Interviewer: A histidine sits on one of the target's helices, with a lysine to one side and leucines and a tryptophan to the other. That is our site, on a hemerythrin HHE cation binding domain-containing protein from Sphingobacteriaceae.

The target sequence is: MKRNKNLVELSKDHHHGLLLGWKIKQGLKLGVSLEEMINYIRHFAAEALFPHFDEEENQLLPFIDAEDPFRTRTLEEHQQLKELIASLSDSSTEETLLDLAAQLEAHIRFEERELFPYMETLLSEEQLEEIGKLITDIHQPYIENYPNEFWKR

The starting minibinder, 82 residues long, is: GEEERRRNLALIEEAERITEELRRLLAEGASTKAVDEVWDRQSFAFMEIDDEYMDEMLAVDAVAMRIYLAAMERAKRLEAQQ

Here is the predicted structure of the unmutated complex.
Amino acid sequence: MKRNKNLVELSKDHHHGLLLGWKIKQGLKLGVSLEEMINYIRHFAAEALFPHFDEEENQLLPFIDAEDPFRTRTLEEHQQLKELIASLSDSSTEETLLDLAAQLEAHIRFEERELFPYMETLLSEEQLEEIGKLITDIHQPYIENYPNEFWKR
Amino acid sequence: GEEERRRNLALIEEAERITEELRRLLAEGASTKAVDEVWDRQSFAFMEIDDEYMDEMLAVDAVAMRIYLAAMERAKRLEAQQ
């Protein structure tokens, strides 16, 4: 697979998103408390995931029709992930966290394997370059500086 | 099948080679551009790996990520001294 250069920064965000799922699974294997993992999930959401969703919603999706099934699916899955993360609490279980990891992985796979290729085919190179400029103006790569790197234990 | 298995194992082997390249770049104090170019190859491997191999790939990638971050930190520090 070859990603259009104008979408590469978004794919780099997806790399970190897939790693969140792995970090959760690793934490469970290592006996890390659910509270520690939930705190990290909230940190990652605030610093990486939600800003990434905003970029897609404001800078990418407007290039396709508002009623396009790929656009509406993306928005629905973003909302579902936001709600799942907002629902994390003391009553959350290992299953809750594994479900979040699975839903995030499935969403990222949808964007990489279906949405992005669809947009790369649908849009002209000029439109893709416009997207690239918009993203370059605002994009902040995620930098892992969280103090409790529980997945390394 | 067997062809899919070989393809996915080759992607994981490439990730291990990328990890060694990142170690070398860290040791050399390579530029942010050089480090990012190697890291981009690892980002693409996630796009190609099949779901049943993802956990194995991510275990290798966690090592690569740690080295990448160290290499970028060093590269940024050296470039700020210029």
């Amino acid at each position: 697979m070859k990603r259009n250069k104008n979408l590469v920064e978004l794919s780099k965000d997806h790399h970190h998103g897939l790693l969140l799922g792995w970090k959760i699974k690793q934490g469970l294997k290592l006996g890390v408390s659910l509270e520690e993992m939930i705190n990290y999930i909230r940190h990652f959401a605030a610093e990486a995931l939600f800003p990434h969703f905003d970029e897609e919603e404001n800078q990418l999706l407007p290039f396709i029709d508002a009623e396009d099934p790929f656009r509406t699916r993306t928005l629905e899955e973003h909302q579902q992930l936001k709600e799942l993360i907002a629902s994390l609490s003391d009553s959350s279980t290992e299953e809750t966290l594994l479900d979040l990891a699975a839903q995030l992985e499935a969403h990222i796979r949808f964007e990489e394997r279906e949405l992005f290729p669809y947009m790369e085919t649908l849009l002209s190179e000029e439109q893709l370059e416009e997207i690239g400029k918009l993203i370059t103006d605002i994009h902040q790569p995620y930098i892992e500086n969280y103090p409790n790197e529980f997945w390394k234990r | 099948g067997e062809e899919e298995r070989r393809r996915n194992l080759a992607l994981i082997e490439e990730a291990e080679r990328i990890t060694e390249e990142l170690r070398r770049l860290l040791a050399e104090g390579a530029s942010t551009k050089a480090v990012d170019e190697v890291w981009d190859r690892q980002s693409f491997a996630f796009m190609e790996i099949d779901d049943e191999y993802m956990d194995e790939m991510l275990a290798v990638d966690a090592v690569a990520m740690r080295i990448y971050l160290a290499a970028m930190e060093r590269a940024k520090r050296l470039e700020a001294q210029q």

What kind of evidence do we have?

Designer: Every structure and binding effect here is a computed prediction, and nothing is measured. Each candidate carries mutations in the binder and is compared with the template, meaning the best design so far.

Interviewer: Take p.Phe46Leu. This phenylalanine in the binder's second helix rests against the target's His15 and Leu18, and its backbone hydrogen-bonds to Arg109.

Designer: The mutation is expected to help greatly, and this candidate becomes the template. Leucine keeps the His15 contact and the backbone bond, while binder Met47 gains a backbone bond to target Arg113. Salt bridges to the target's Lys12 and Arg113 are lost. The smaller side chain may let this version of the binder settle more comfortably.

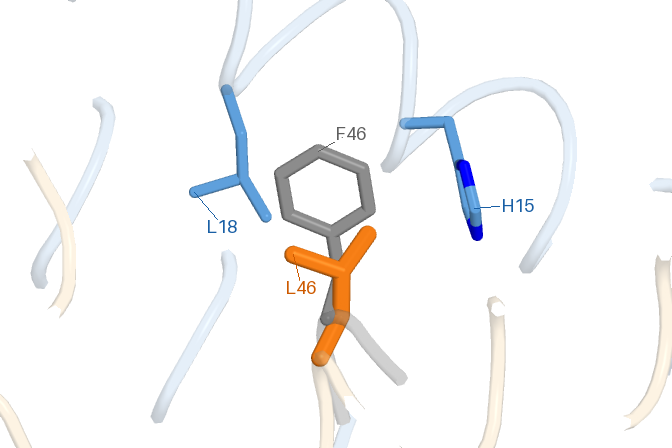
The p.Phe46Leu mutation beside target His15 and Leu18, with the old side chain gray, the new one orange and target residues blue. The close-ups each come from a single predicted structure, whose polar contacts are dashed; some don't hold up in repeat predictions, and the text doesn't count them.

Interviewer: What about p.Met65Asn, in the third helix? The methionine lies across the target's His15, His16 and Leu19.

Designer: That is expected to hurt, so methionine stays. Asparagine reaches only Leu19, and is probably too short and polar to cover the same surface.

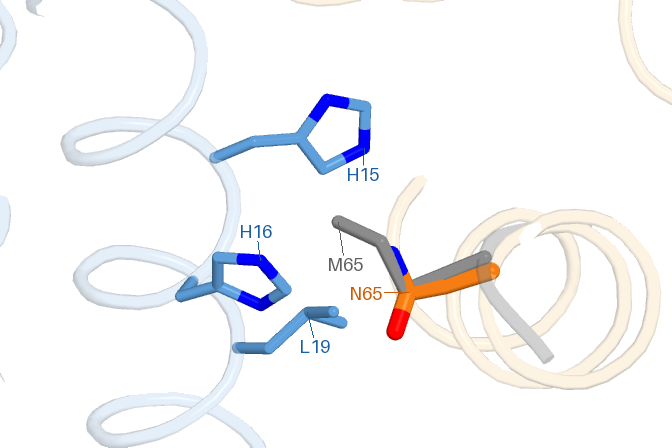
The p.Met65Asn mutation with target His15, His16 and Leu19.

Interviewer: In p.Leu46Gln/p.Asp51Tyr, the original leucine touches target His15, while the aspartate pairs with target Arg109 and sits near the like-charged Glu105.

Designer: Together they are expected to hurt badly, and the template stands. The binder cannot be placed reliably, so there are no new contacts to interpret. Losing either a hydrophobic contact or a salt bridge could contribute.

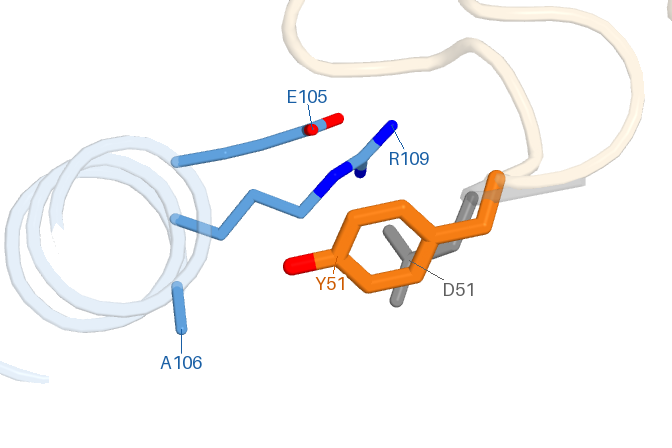
The p.Asp51Tyr mutation with target Glu105, Ala106 and Arg109.

Interviewer: How does p.Leu58Val fare? That third-helix leucine meets the target's Leu18, Leu19 and Trp22.

Designer: It is expected to help, and valine joins the template. Of those contacts only Trp22 remains, and the binder shifts: its Leu46 reaches target Leu19 and its Met47 reaches target Leu18, although backbone bonds to Arg109 are lost. Less bulk here plausibly lets the neighboring helix approach the hydrophobic patch.

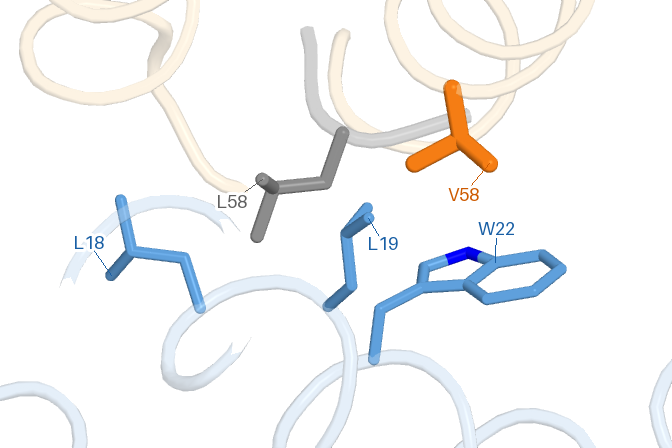
The p.Leu58Val mutation with target Leu18, Leu19 and Trp22.

Interviewer: In the binder's loop, Ile49 only grazes target Arg109. What does p.Ile49Gln do?

Designer: No real change is expected, and isoleucine stays. Glutamine makes the same marginal contact, which suggests that neither side chain adds much to the interface.

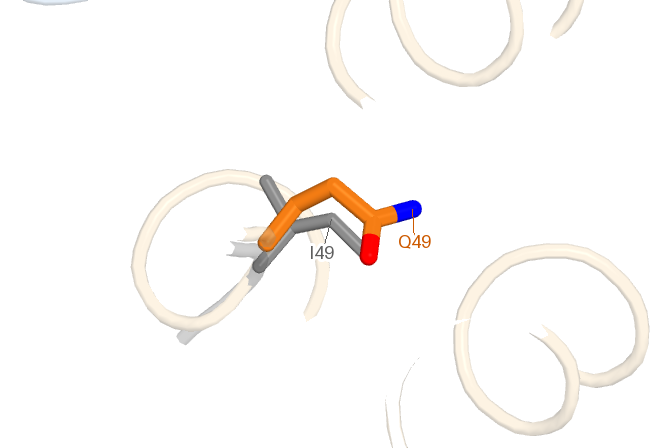
The p.Ile49Gln mutation, with no target residue near enough to be drawn.

Interviewer: And p.Phe44Tyr, where the second-helix ring leans on target Met1?

Designer: Predicted binding is about the same, so the template is unchanged. Tyrosine also leans on Met1, and its hydroxyl apparently adds little.

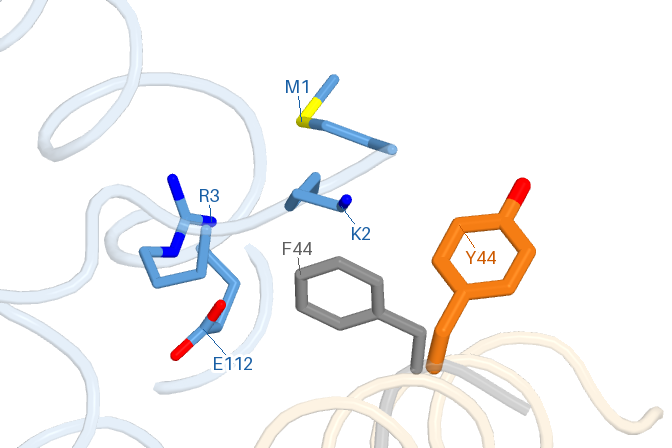
The p.Phe44Tyr mutation with target Met1, Lys2, Arg3 and Glu112.

Interviewer: Consider p.Leu46Phe/p.Met47Leu. The leucine now contacts the target's His15, Leu18 and Leu19. The methionine touches target Leu18 and Glu112, with a backbone bond to Arg113.

Designer: This pair is expected to help, and both enter the template. Phe46 keeps the same partners. Leu47 nestles among the target's Met1, Ser11, His14, Leu18 and Glu112, its backbone now bonding to Arg109, and binder Asp40 regains a salt bridge to target Lys12. The branched leucine may fill that recess better, but neither mutation can be credited alone. Phenylalanine fares much worse than leucine at 46 in the starting design, so its value may depend on its neighbors.

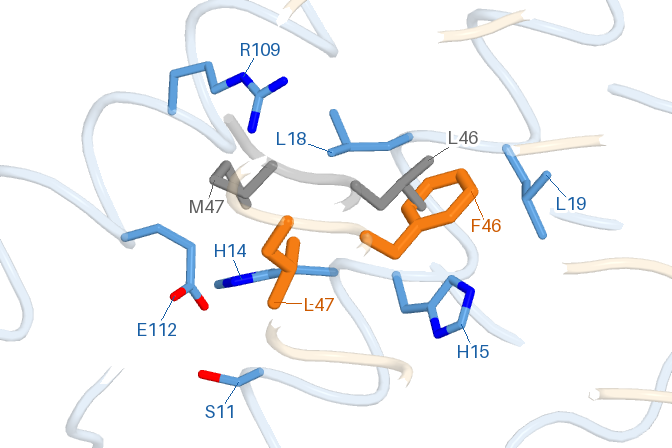
The p.Leu46Phe/p.Met47Leu mutations with target Ser11, His14, His15, Leu18, Leu19, Arg109 and Glu112.

Interviewer: In this template, Val58 sits against the target's Leu19 and Trp22. What happens with p.Val58Ala?

Designer: It is expected to make little difference, and valine remains. Alanine lets go of Leu19 but still touches Trp22, so a small side chain seems sufficient.

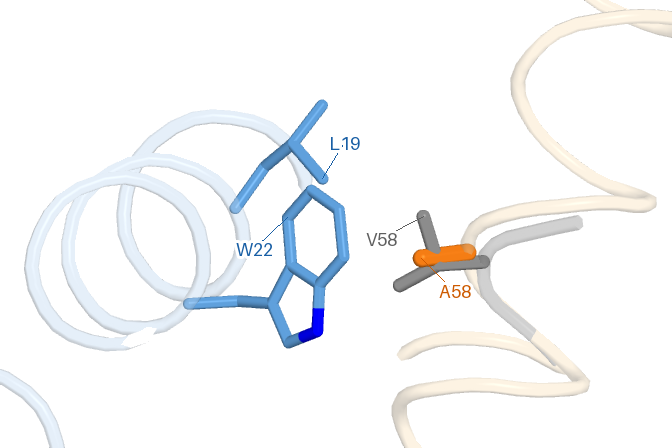
The p.Val58Ala mutation with target Leu19 and Trp22.

Interviewer: What of p.Phe44Met? The ring now meets the target's Met1, Arg3 and Val8.

Designer: The expected effect is neutral, leaving the template as it is. Methionine lies against target Arg3 and Ser11 instead, perhaps trading one set of contacts for a comparable one.

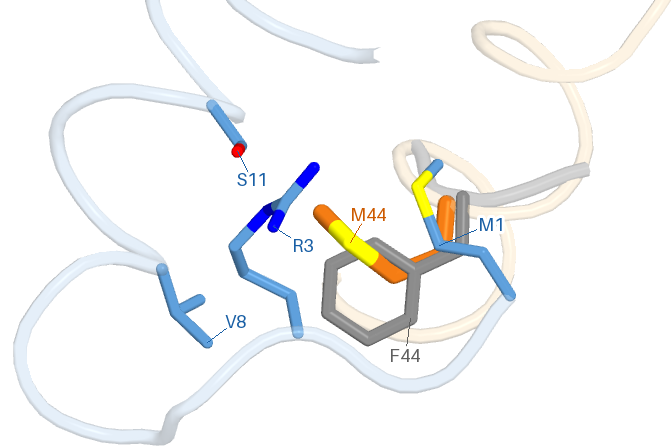
The p.Phe44Met mutation with target Met1, Arg3, Val8 and Ser11.

Interviewer: Then p.Val58Phe replaces the valine facing target Leu19 and Trp22 with an aromatic ring.

Designer: That one is expected to hurt and is not kept. The ring touches both residues, but binder Asp36 loses its salt bridge to target Lys12. Alanine loses that bridge too without penalty, so bulk is the likelier cause, consistent with leucine also trailing valine.

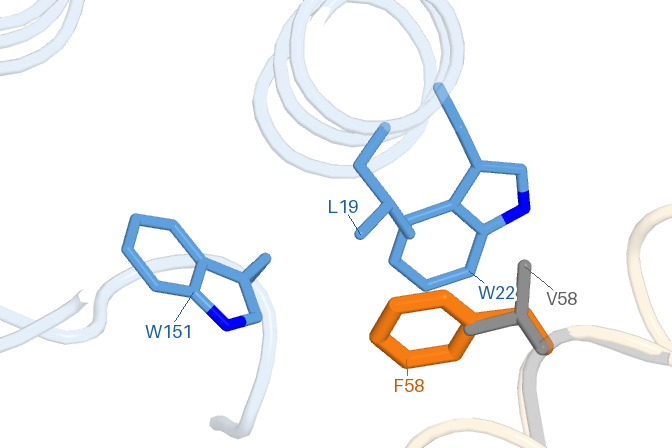
The p.Val58Phe mutation with target Leu19, Trp22 and Trp151.

Interviewer: How about p.Leu47Phe, in the recess formed by the target's Met1, Ser11, His14, Leu18 and Glu112?

Designer: Phenylalanine is expected to hurt, so leucine stays. The ring exchanges target Met1 for His15, and the backbone bond moves from Arg109 to Arg113. Binder Asp40 loses its bridge to Lys12, and binder Phe44 leaves Val8. The larger side chain probably nudges the helix out of position.

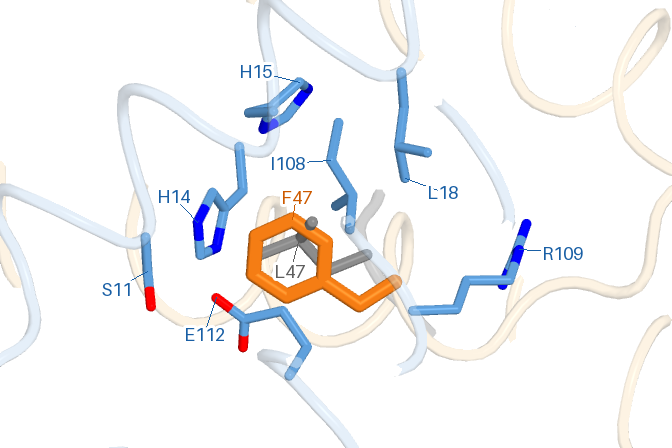
The p.Leu47Phe mutation with target Ser11, His14, His15, Leu18, Ile108, Arg109 and Glu112.

Interviewer: With p.Phe46Asn/p.Asp50Gln, we change the ring covering target His15, Leu18 and Leu19, plus a loop aspartate that just brushes target Arg113.

Designer: The combination is expected to hurt severely and is set aside. No dependable bound arrangement emerges. I suspect the small polar asparagine suits the target's leucines poorly, although this candidate doesn't separate the two mutations.

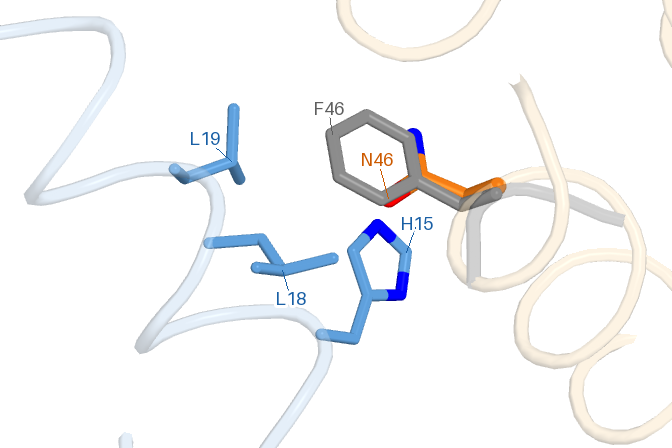
The p.Phe46Asn mutation, laid onto the earlier design's pose, with target His15, Leu18 and Leu19.

Interviewer: What if that aspartate near target Arg113 changes alone, as p.Asp50Val?

Designer: It is expected neither to help nor to hurt, and the template holds. Valine makes no consistent contact with the target. This tolerance points toward position 46 as the trouble in the previous pair, though valine is not glutamine.

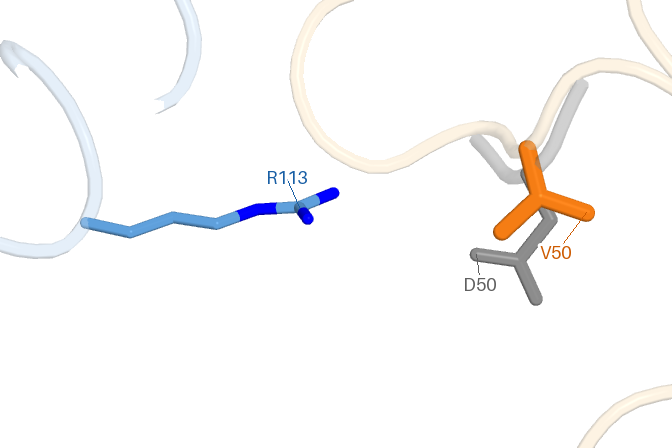
The p.Asp50Val mutation with target Arg113.

Interviewer: Now p.Asp40Ala/p.Asp61Met. Binder Asp40 pairs with target Lys12 near the like-charged Glu9, and Asp61, on the third helix, hydrogen-bonds to target His15.

Designer: These are expected to hurt a great deal, so both aspartates stay. The binder's placement becomes uncertain. Neither new side chain can reproduce the old polar interactions, which is a plausible cause, but either loss could dominate.

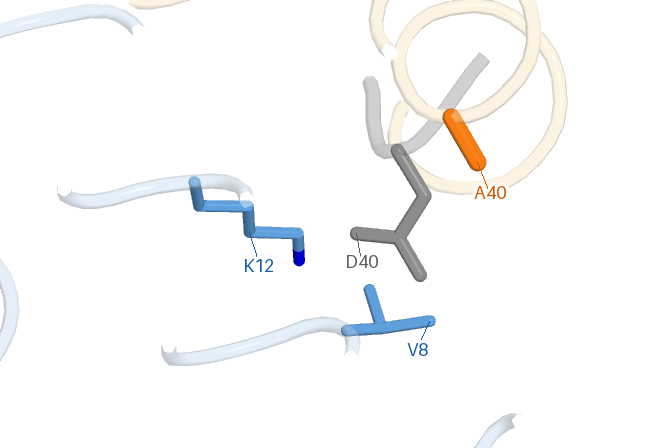
The p.Asp40Ala mutation with target Val8 and Lys12.

Interviewer: Back in the loop, Ile49 now bonds to target Arg109 through its backbone. What is the prediction for p.Ile49Glu?

Designer: Glutamate is expected to hurt and isn't carried forward. The backbone bond survives, so the contacts don't explain the result. Since glutamine is tolerated in an earlier template, extra negative charge among the binder's Glu48, Asp50 and Asp51 is one possibility.

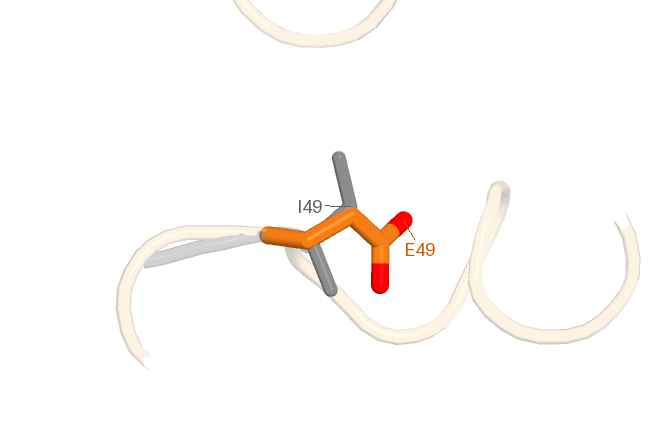
The p.Ile49Glu mutation, with no target residue within drawing range.

Interviewer: And p.Trp39Asp? That second-helix tryptophan rests on target His15.

Designer: Binding is expected to stay about level, and the template keeps tryptophan. Aspartate forms a salt bridge with target Lys12, which may offset the lost ring contact.

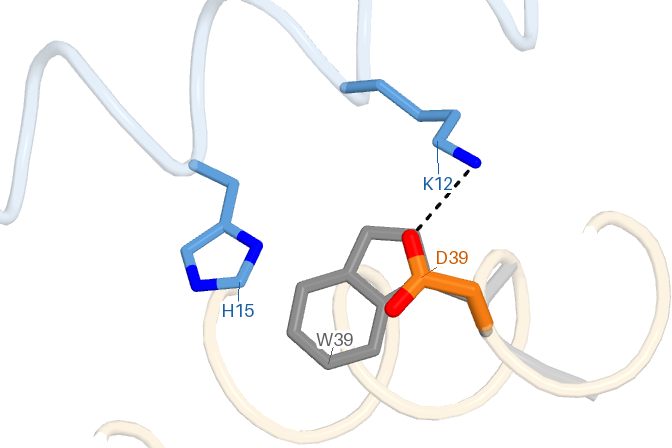
The p.Trp39Asp mutation with target Lys12 and His15.

Interviewer: In p.Asp36Glu/p.Val58Ala, the second-helix aspartate starts out paired with target Lys12, and the valine against target Leu19 and Trp22.

Designer: Little change is expected, and neither is adopted. Glutamate preserves the salt bridge, and alanine again keeps Trp22. The flexible lysine can presumably accommodate either length of acid.

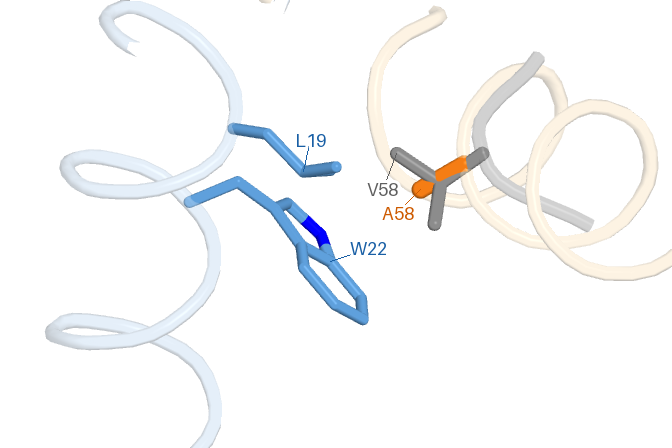
The p.Val58Ala mutation from this pair, with target Leu19 and Trp22.

Interviewer: What about p.Phe44Gly/p.Leu47Ser? The phenylalanine covers target Met1, Arg3 and Val8, and the leucine occupies the recess by target His14 and Leu18.

Designer: This candidate is expected to hurt, so the template stands. Glycine has no lasting target contact. Serine makes backbone bonds to the target's Arg109 and Arg113, but otherwise touches only Glu112. Lost hydrophobic packing is a likely reason, and glycine may also loosen the helix, though their shares can't be separated.

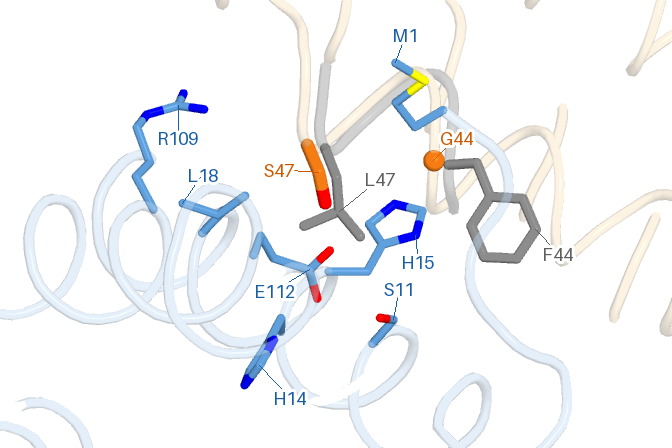
The p.Phe44Gly/p.Leu47Ser mutations with target Met1, Ser11, His14, His15, Leu18, Arg109 and Glu112.

Interviewer: Which design comes out best overall?

Designer: The one carrying p.Met47Leu/p.Leu58Val, with position 46 back at phenylalanine. It is predicted to bind far better than the start, and its interface is modelled with confidence.

Its sequence is: GEEERRRNLALIEEAERITEELRRLLAEGASTKAVDEVWDRQSFAFLEIDDEYMDEMVAVDAVAMRIYLAAMERAKRLEAQQ

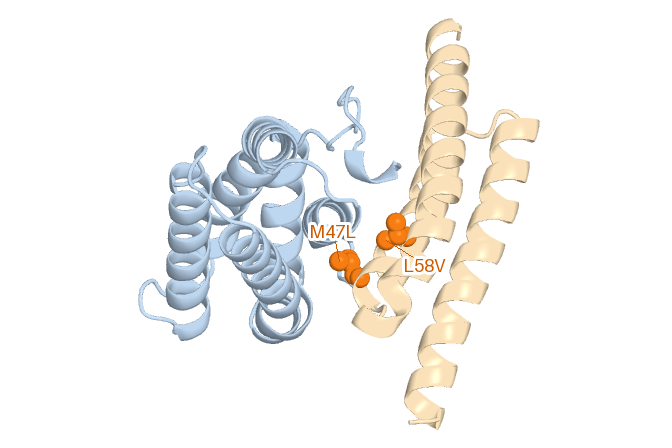
The whole final complex, with the target pale blue, the binder pale orange and side chains that differ from the start as orange spheres.

Interviewer: So what does this target want from a binder?

Designer: The predictions favor a hydrophobic center with carefully sized side chains. That means phenylalanine or leucine at binder position 46, depending on its neighbors, over the target's His15 and nearby leucines. It also means leucine at 47 in the recess by target His14, valine or alanine at 58 against target Trp22, and methionine at 65 reaching target His16.

Around that center, they favor keeping acidic side chains facing target Lys12, and binder Asp61 bonded to target His15, though the evidence for Asp40 and Asp61 is joint. Binder positions 39, 44 and 50 look more permissive.

They argue against bulk at 58, phenylalanine at 47, asparagine at 65 and glutamate at 49. Polar replacements at 46 or 47 also look unfavorable, although those appear only in paired mutations.